The target was a protein containing a DUF2383 domain. Its binding site comprised two helical stretches and the loop between them, with hydrophobic side chains lying among charged, mostly basic ones. All structures and binding effects described here were predicted by computation, and none was measured.

Target sequence: MLNELLIMNHEIEIIYLEAHDIVNDEDLKTFFRERNFERNEFGRALKKEVVKLGDSPKGLNELSDRYYKGWMKFKKLLDTNNEFELLNEISKIKRLNIAAYNKLLQERNLSLSLCKLLVKQRDNVQMSLNELRTKNAIVV

Starting minibinder sequence: DDDLDELFASFKIEAIALLNEFDDDSDLDDDDDDELYSEATAEVYPFLRSVAAALDNGDTEAVRAIMRDRFDVVRDSFRELRRRR

The two are predicted to dock like this:
């Protein structure tokens, strides 16, 4: 369902915002700020599609147990300053996010405009995931 | 059938990604390029509906044949547009 993807993207947006506020390394701060802004833009575009379908955007004020459990783990990784494990957790979040896009794209009756938006956002996340794998392969 | 649904999603992603490349491209103001783009976009939606119909019938071979045959045509049209740049 499109609202479930909207909620997931909102949860990821908040995780990146809170991580930005915690970390002291300037490269990480920039990374999280950019990812937060990217997810905010994803959310605004998806929200417009929910309204076009005659539905109400949901979940922006209610966060799931997935968020609280995921944030607790993410925050612990930030505190330990373990860059390898942090990048692995970010990669896992991106893979789950891509899987949610792929699941929605299995639906046979999506409008062309919605398909184009979903593929654009999914491919953006995939490109970001590919870049992390490259960084992780050369990080000491 | 979950395998066919995943195949359909994968193909949809590839076909739509090609459309998105040209939607973001500012070089589509040549009349010949506009015509080629219009033909390619007009093919994508009926093509996706043909695949969906084959999936509803459970016809795995039709799904694979439609995707391979029509995707190549759409892909080649967009590659030609990209090459002219």

The binder had 85 residues, so every residue numbered above 100 below belongs to the target. The site ran from Asn102 to Asp123, with the loop spanning Glu107 to Leu110. The binder's first helix lay along it, while the second reached Arg108 and Leu112. Each candidate was compared with its parent sequence, the best design at that point.

## Candidate 1: positions 20 and 55

This candidate had tyrosine in place of Asn20 and serine in place of Leu55. Asn20, in the first helix, had packed against Lys116 and hydrogen-bonded to its backbone; Leu55, in the second, had rested on Arg108. The pair was predicted to be unfavorable for binding. No reliable pose emerged, and either substitution could have been responsible.

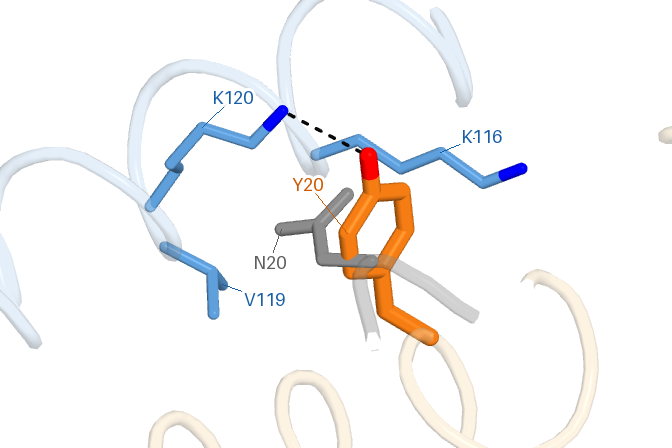
Tyrosine (new side chain, orange) in place of Asn20 (old side chain, gray), near target Lys116, Val119 and Lys120 (blue). Here and below, any dashes link polar atoms that lie close in one sampled model; the text counts only contacts that most of the models share.

## Candidate 2: position 41

Serine was put in place of Thr41, a second-helix residue without steady target contact. In a word, the prediction was worse. The complex could not be modelled with confidence, a result that the contacts did not explain.

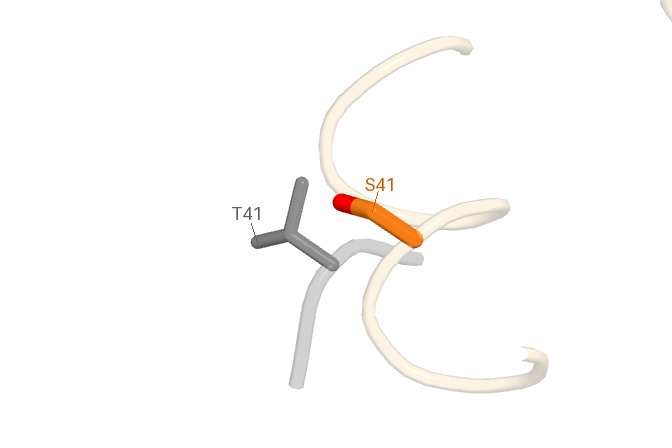
Serine in place of Thr41, with no target residue close enough to be drawn.

## Candidate 3: positions 9 and 17

The first helix received leucine in place of Ala9, which had packed on Leu105 and Gln106, and arginine in place of Ala17, which had grazed Val119 and Asp123. The computed verdict was stabilizing for binding, and this became the parent sequence.

Leu9 extended the packing to Asn102, while Arg17 formed a salt bridge with Asp123 despite the nearby positive charge of Arg122. Elsewhere, Tyr37 gained a hydrogen bond to Lys116, and Asp56 packed on Arg108 as Asp5 lost its salt bridge there. Both longer side chains plausibly reached surface that alanine could not, although their effects were not separated.

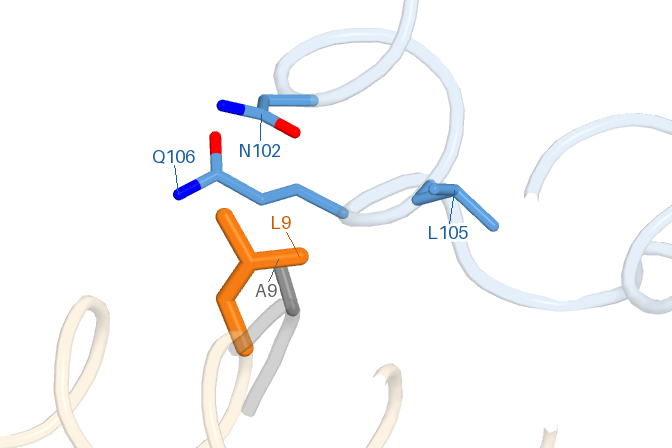
Leucine in place of Ala9, beside target Asn102, Leu105 and Gln106.

## Candidate 4: positions 19 and 37

Tyrosine was introduced in place of Leu19, which had lightly touched Leu112 and Lys116, and phenylalanine in place of Tyr37, a hydrogen-bonding partner of Lys116. The combination was predicted to be strongly unfavorable for binding. It gave no dependable pose. Phenylalanine lacks the hydroxyl for that bond, and a ring at position 19 may have crowded the interface.

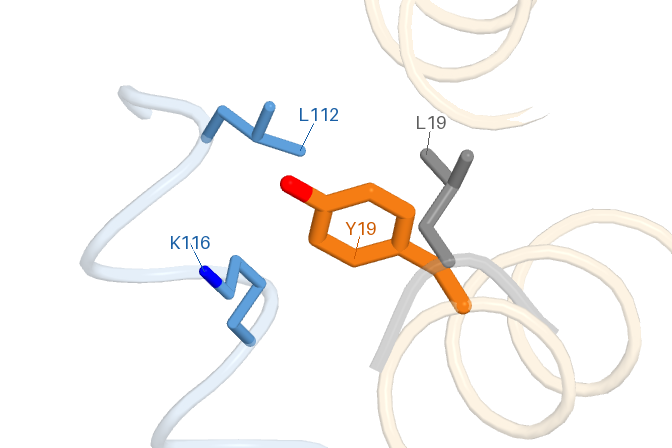
Tyrosine in place of Leu19, near target Leu112 and Lys116.

## Candidate 5: positions 23 and 45

This candidate carried glutamate in place of Asp23, which had formed a salt bridge with Lys116, and glutamate in place of Tyr45, which by then had no steady contact. The prediction could be summed up as better, and both substitutions entered the parent sequence.

Glu23 kept the salt bridge, and Glu45 packed on Leu112. Longer reach at position 23 or added negative charge near a basic site may have helped.

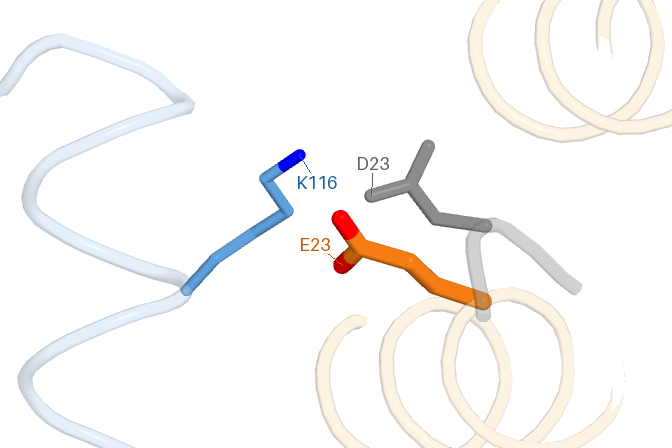
Glutamate in place of Asp23, beside target Lys116.

## Candidate 6: position 20

Glutamate was tested in place of Asn20, which now packed on Lys120 as well as Lys116 and still bonded to the latter's backbone. The modelled effect on binding was strongly destabilizing. No confident pose was found. Asparagine's amide can donate a hydrogen bond to a backbone carbonyl and a carboxylate cannot, which probably mattered more than attraction to the lysines.

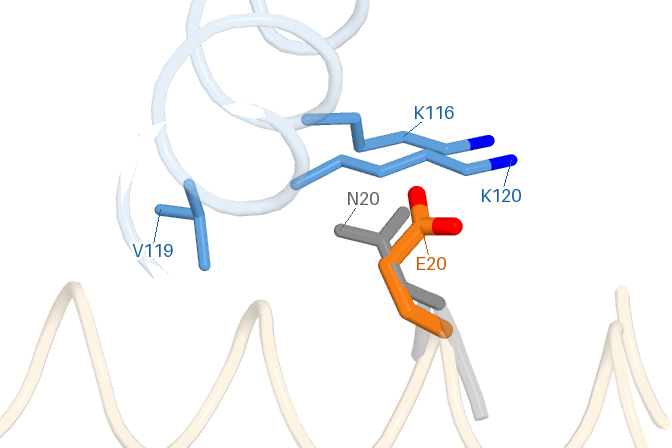
Glutamate in place of Asn20, near target Lys116, Val119 and Lys120.

## Candidate 7: positions 12 and 20

Phenylalanine in place of Lys12 was combined with aspartate in place of Asn20. Lys12 had hydrogen-bonded to the backbone of Leu105 and Glu107, and Asn20 to that of Lys116. The pair was computed to be highly unfavorable for binding. The pose was again uncertain, perhaps because neither new side chain could donate those bonds.

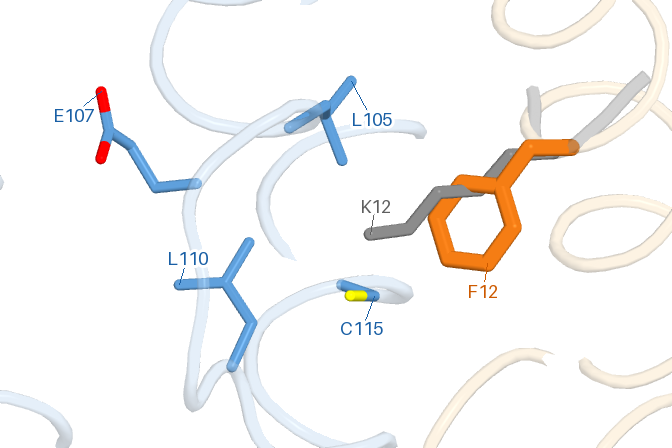
Phenylalanine in place of Lys12, near target Leu105, Glu107, Leu110 and Cys115.

## Candidate 8: positions 52 and 56

The second helix received lysine in place of Ala52 and glutamate in place of Asp56. Both old residues had packed on Arg108, and Asp56 had also formed a salt bridge with it. Put briefly, predicted binding was worse. Glu56 kept the bridge but not the packing, while Lys52 lay against Arg108, where its positive charge may have been repelled.

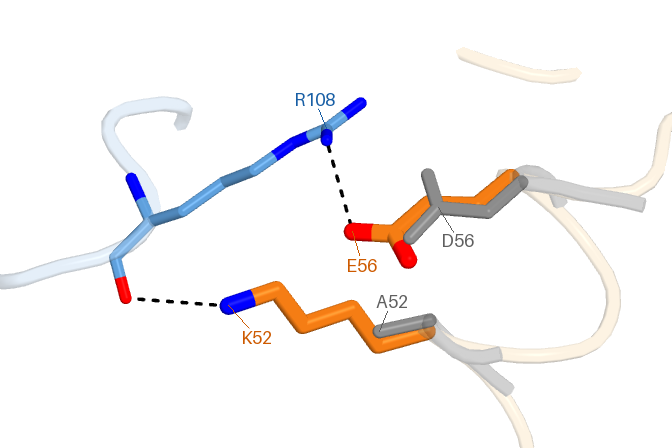
Lysine in place of Ala52 and glutamate in place of Asp56 near target Arg108, with the old binder laid onto the new pose.

## Candidate 9: positions 16 and 20

Phenylalanine stood in place of Ile16, which had packed on Cys115, Lys116 and Val119, and tryptophan in place of the backbone-bonding Asn20. The predicted verdict was destabilizing for binding.

Phe16 additionally reached Leu112, and Trp20 packed on Lys116 and Lys120 without the hydrogen bond. Ile13 lost contact with Leu105, and Asp24 lost its salt bridge to Lys120, suggesting that the rings had shifted the helix.

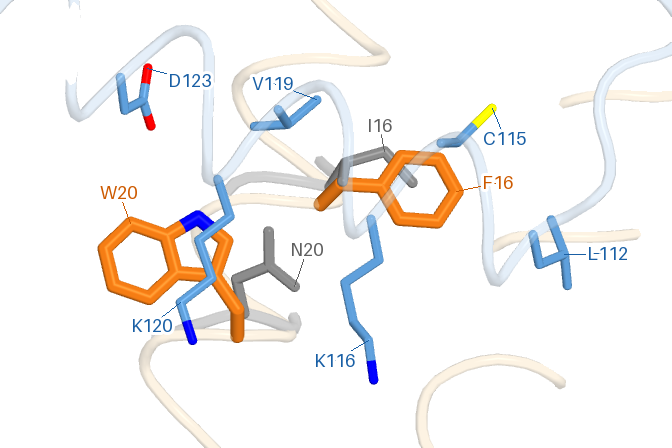
Phenylalanine in place of Ile16 and tryptophan in place of Asn20, near target Leu112, Cys115, Lys116, Val119 and Lys120.

## Candidate 10: positions 16 and 24

Valine in place of Ile16, the residue lying on Cys115, Lys116 and Val119, accompanied serine in place of Asp24, the salt-bridge partner of Lys120. The pair was predicted to be roughly neutral for binding and was not retained. Val16 preserved the packing, whereas Ser24 made no steady contact. A smaller branched side chain apparently sufficed, and the bridge to Lys120 seemed dispensable.

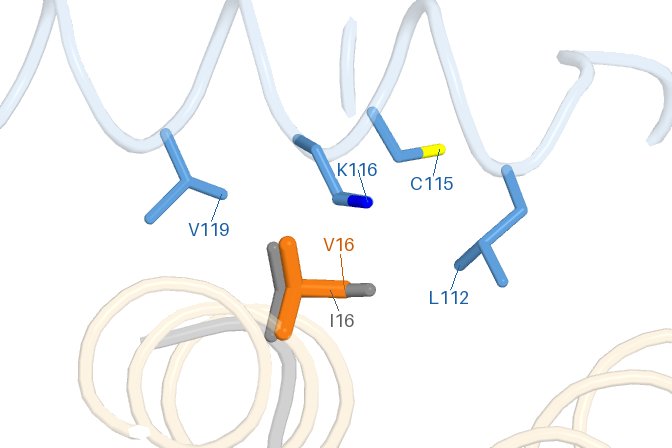
Valine in place of Ile16, near target Leu112, Cys115, Lys116 and Val119.

## Candidate 11: positions 7 and 55

Alanine was put in place of Leu7, which had no steady target contact, and methionine in place of Leu55, then only brushing Arg108. In a word, the computed effect was neutral, and the parent sequence stood. Ala7 stayed clear of the target and Met55 packed on Arg108, so extra nonpolar contact there appeared to offer little.

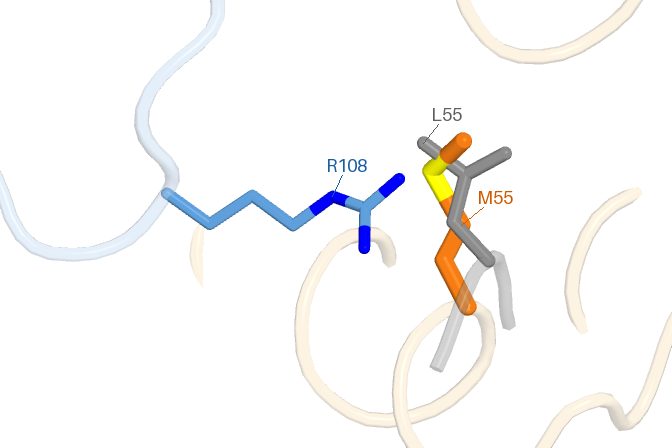
Methionine in place of Leu55, beside target Arg108.

## Candidate 12: positions 8 and 23

This candidate had methionine in place of Phe8, which lacked steady target contact, and alanine in place of Glu23, which had paired with Lys116. The modelled result was destabilizing for binding. Neither new residue engaged the target, leaving the lost salt bridge as the likeliest cause.

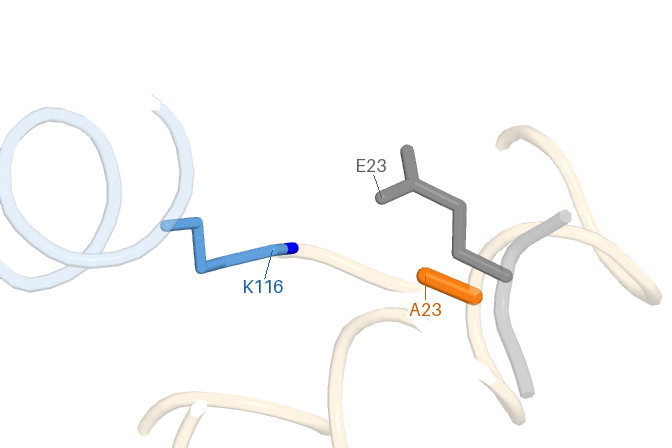
Alanine in place of Glu23, near target Lys116.

## Candidate 13: positions 16 and 19

Tyrosine in place of Ile16 was paired with glutamine in place of Leu19. Ile16 had covered Cys115, Lys116 and Val119, and Leu19 had packed on Leu112. The change was predicted to be unfavorable for binding.

Tyr16 added contact with Leu112, but Gln19 only skimmed Leu112 and Lys116, and Tyr37 lost its hydrogen bond. The ring may have been too bulky, or glutamine too polar for the leucine opposite.

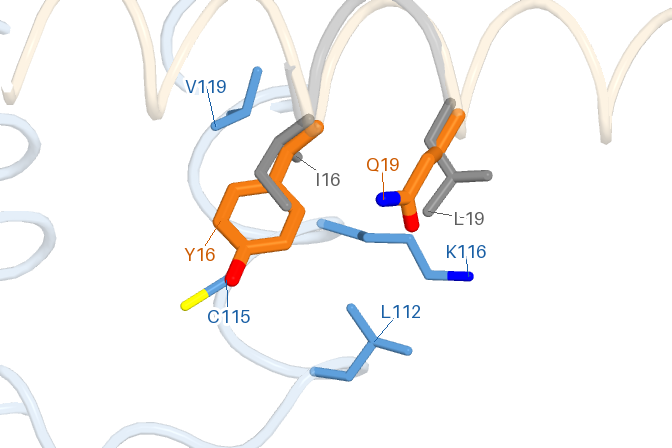
Tyrosine in place of Ile16 and glutamine in place of Leu19, near target Leu112, Cys115, Lys116 and Val119.

## Candidate 14: positions 17 and 23

Histidine was introduced in place of Arg17 and alanine in place of Glu23, residues that had formed salt bridges with Asp123 and Lys116, respectively. The prediction, in short, was worse.

His17 hydrogen-bonded to Asp123, and Ala23 made no steady contact. Phe8 gained packing on Gln106 and Arg108, and Lys12 on Cys115, but Ile13 left Leu105 and Val119. The new contacts apparently did not make up for the lost bridges and hydrophobic packing.

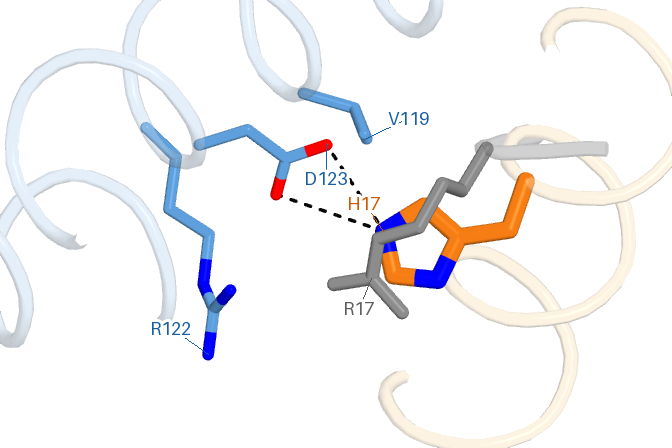
Histidine in place of Arg17, near target Val119, Arg122 and Asp123.

## Candidate 15: positions 8 and 12

The substitutions were tyrosine in place of Phe8, which had no steady contact, and arginine in place of Lys12, which had bonded to the backbone of Leu105 and Glu107. The computed verdict was destabilizing for binding. Arg12 kept those bonds and Tyr8 packed on Arg108, so the contacts offered no explanation.

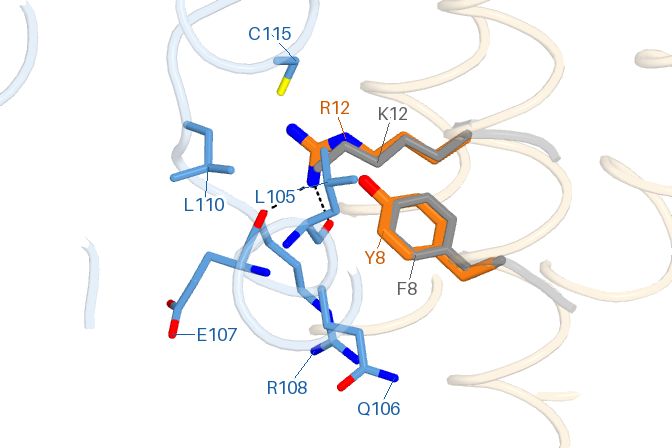
Tyrosine in place of Phe8 and arginine in place of Lys12, near target Leu105, Gln106, Glu107 and Arg108.

## Candidate 16: position 65

Arginine was tested in place of Ala65, a third-helix residue away from the interface. It was predicted to be about neutral for binding and was not carried forward. Arg65 likewise made no steady contact, which probably accounted for the tolerance.

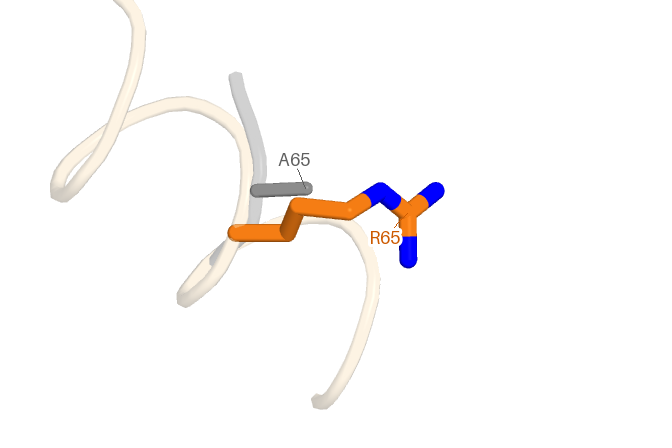
Arginine in place of Ala65, with no target residue near enough to be shown.

## Candidate 17: positions 52 and 70

Aspartate in place of Ala52, which had packed on Arg108, came with alanine in place of Arg70, a third-helix residue without steady contact. In a word, the prediction was better, and this became the parent sequence.

Asp52 only grazed Arg108, and Ala70 remained off the interface. Direct contacts did not explain the gain, but both substitutions made the binder more negative, which may have suited the basic site.

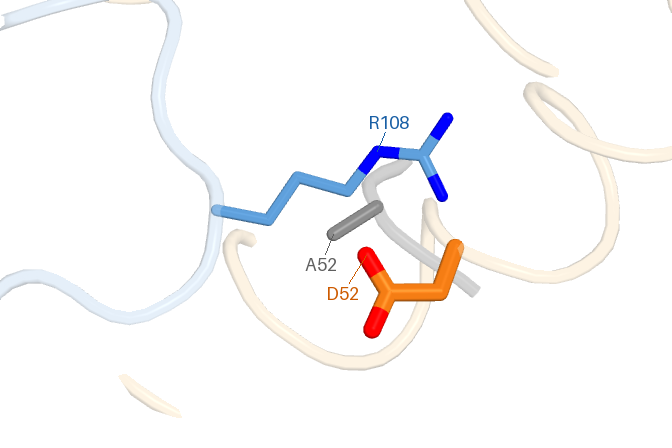
Aspartate in place of Ala52, near target Arg108.

## Candidate 18: position 55

Glutamine was put in place of Leu55, which was then packed on Arg108. The modelled verdict was stabilizing for binding, and the substitution joined the parent sequence.

Gln55 kept that packing, while Asp52 settled onto Arg108 and hydrogen-bonded to the backbone of Asn109. Thr41 lost a contact it had acquired with Leu112. A long polar side chain may have let the second helix sit more favorably against the loop.

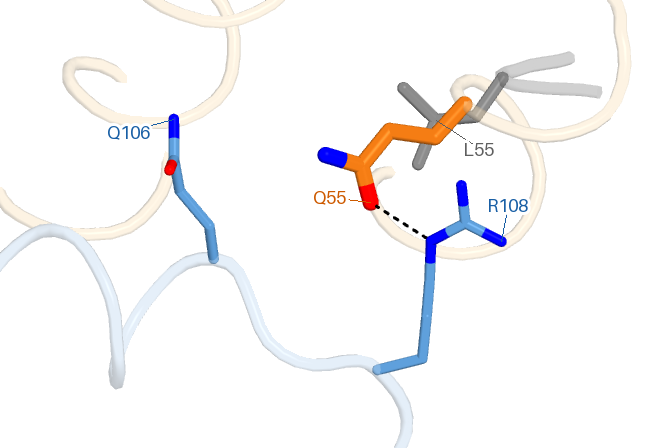
Glutamine in place of Leu55, near target Gln106 and Arg108.

## Candidate 19: position 49

Histidine was tested in place of Arg49, a second-helix residue hydrogen-bonded to the backbone of Leu110. It was predicted to be essentially neutral for binding, and the parent sequence was kept. His49 made no steady contact, suggesting that this bond contributed little.

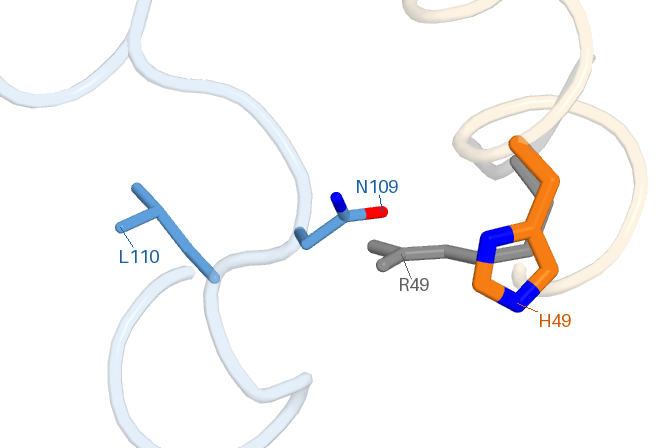
Histidine in place of Arg49, near target Asn109 and Leu110.

## The resulting design and its interface

The best design overall was candidate 18, which carried Leu9, Arg17, Glu23, Glu45, Asp52, Gln55 and Ala70. It had a confidently modelled interface and was predicted to bind far better than the starting design.

Final sequence: DDDLDELFLSFKIEAIRLLNEFEDDSDLDDDDDDELYSEATAEVEPFLRSVDAAQDNGDTEAVRAIMRDAFDVVRDSFRELRRRR

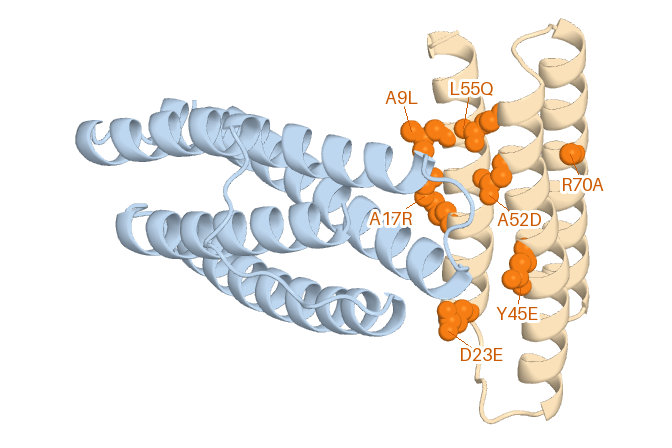
The whole final complex, with the target pale blue, the binder pale orange and side chains that differ from the start as orange spheres.

Along the first helix, the predictions favored aliphatic side chains: leucine at position 9 against Asn102, Leu105 and Gln106, isoleucine at 13 against Leu105, Val119 and Arg122, isoleucine or valine at 16 against Cys115, Lys116 and Val119, and leucine at 19 against Leu112. They also favored keeping Lys12 and Asn20 as hydrogen-bond donors to the target's backbone. Around this core, the preferred designs offered Arg17 to Asp123, Glu23 and Tyr37 to Lys116, Glu45 to Leu112, and an acidic or polar group of Asp52, Gln55 and Asp56 to Arg108 and its loop. The contacts of Asp24 and Arg49 appeared less important.

The predictions disfavored every replacement tried for Lys12 or Asn20, as well as designs with aromatic rings at 16 or 19, alanine at 23 or lysine at 52. Most of these substitutions were tested in pairs, so their individual roles remained inferences. Negative charge seemed to suit the basic site, provided that it did not displace a hydrogen bond to the target's backbone.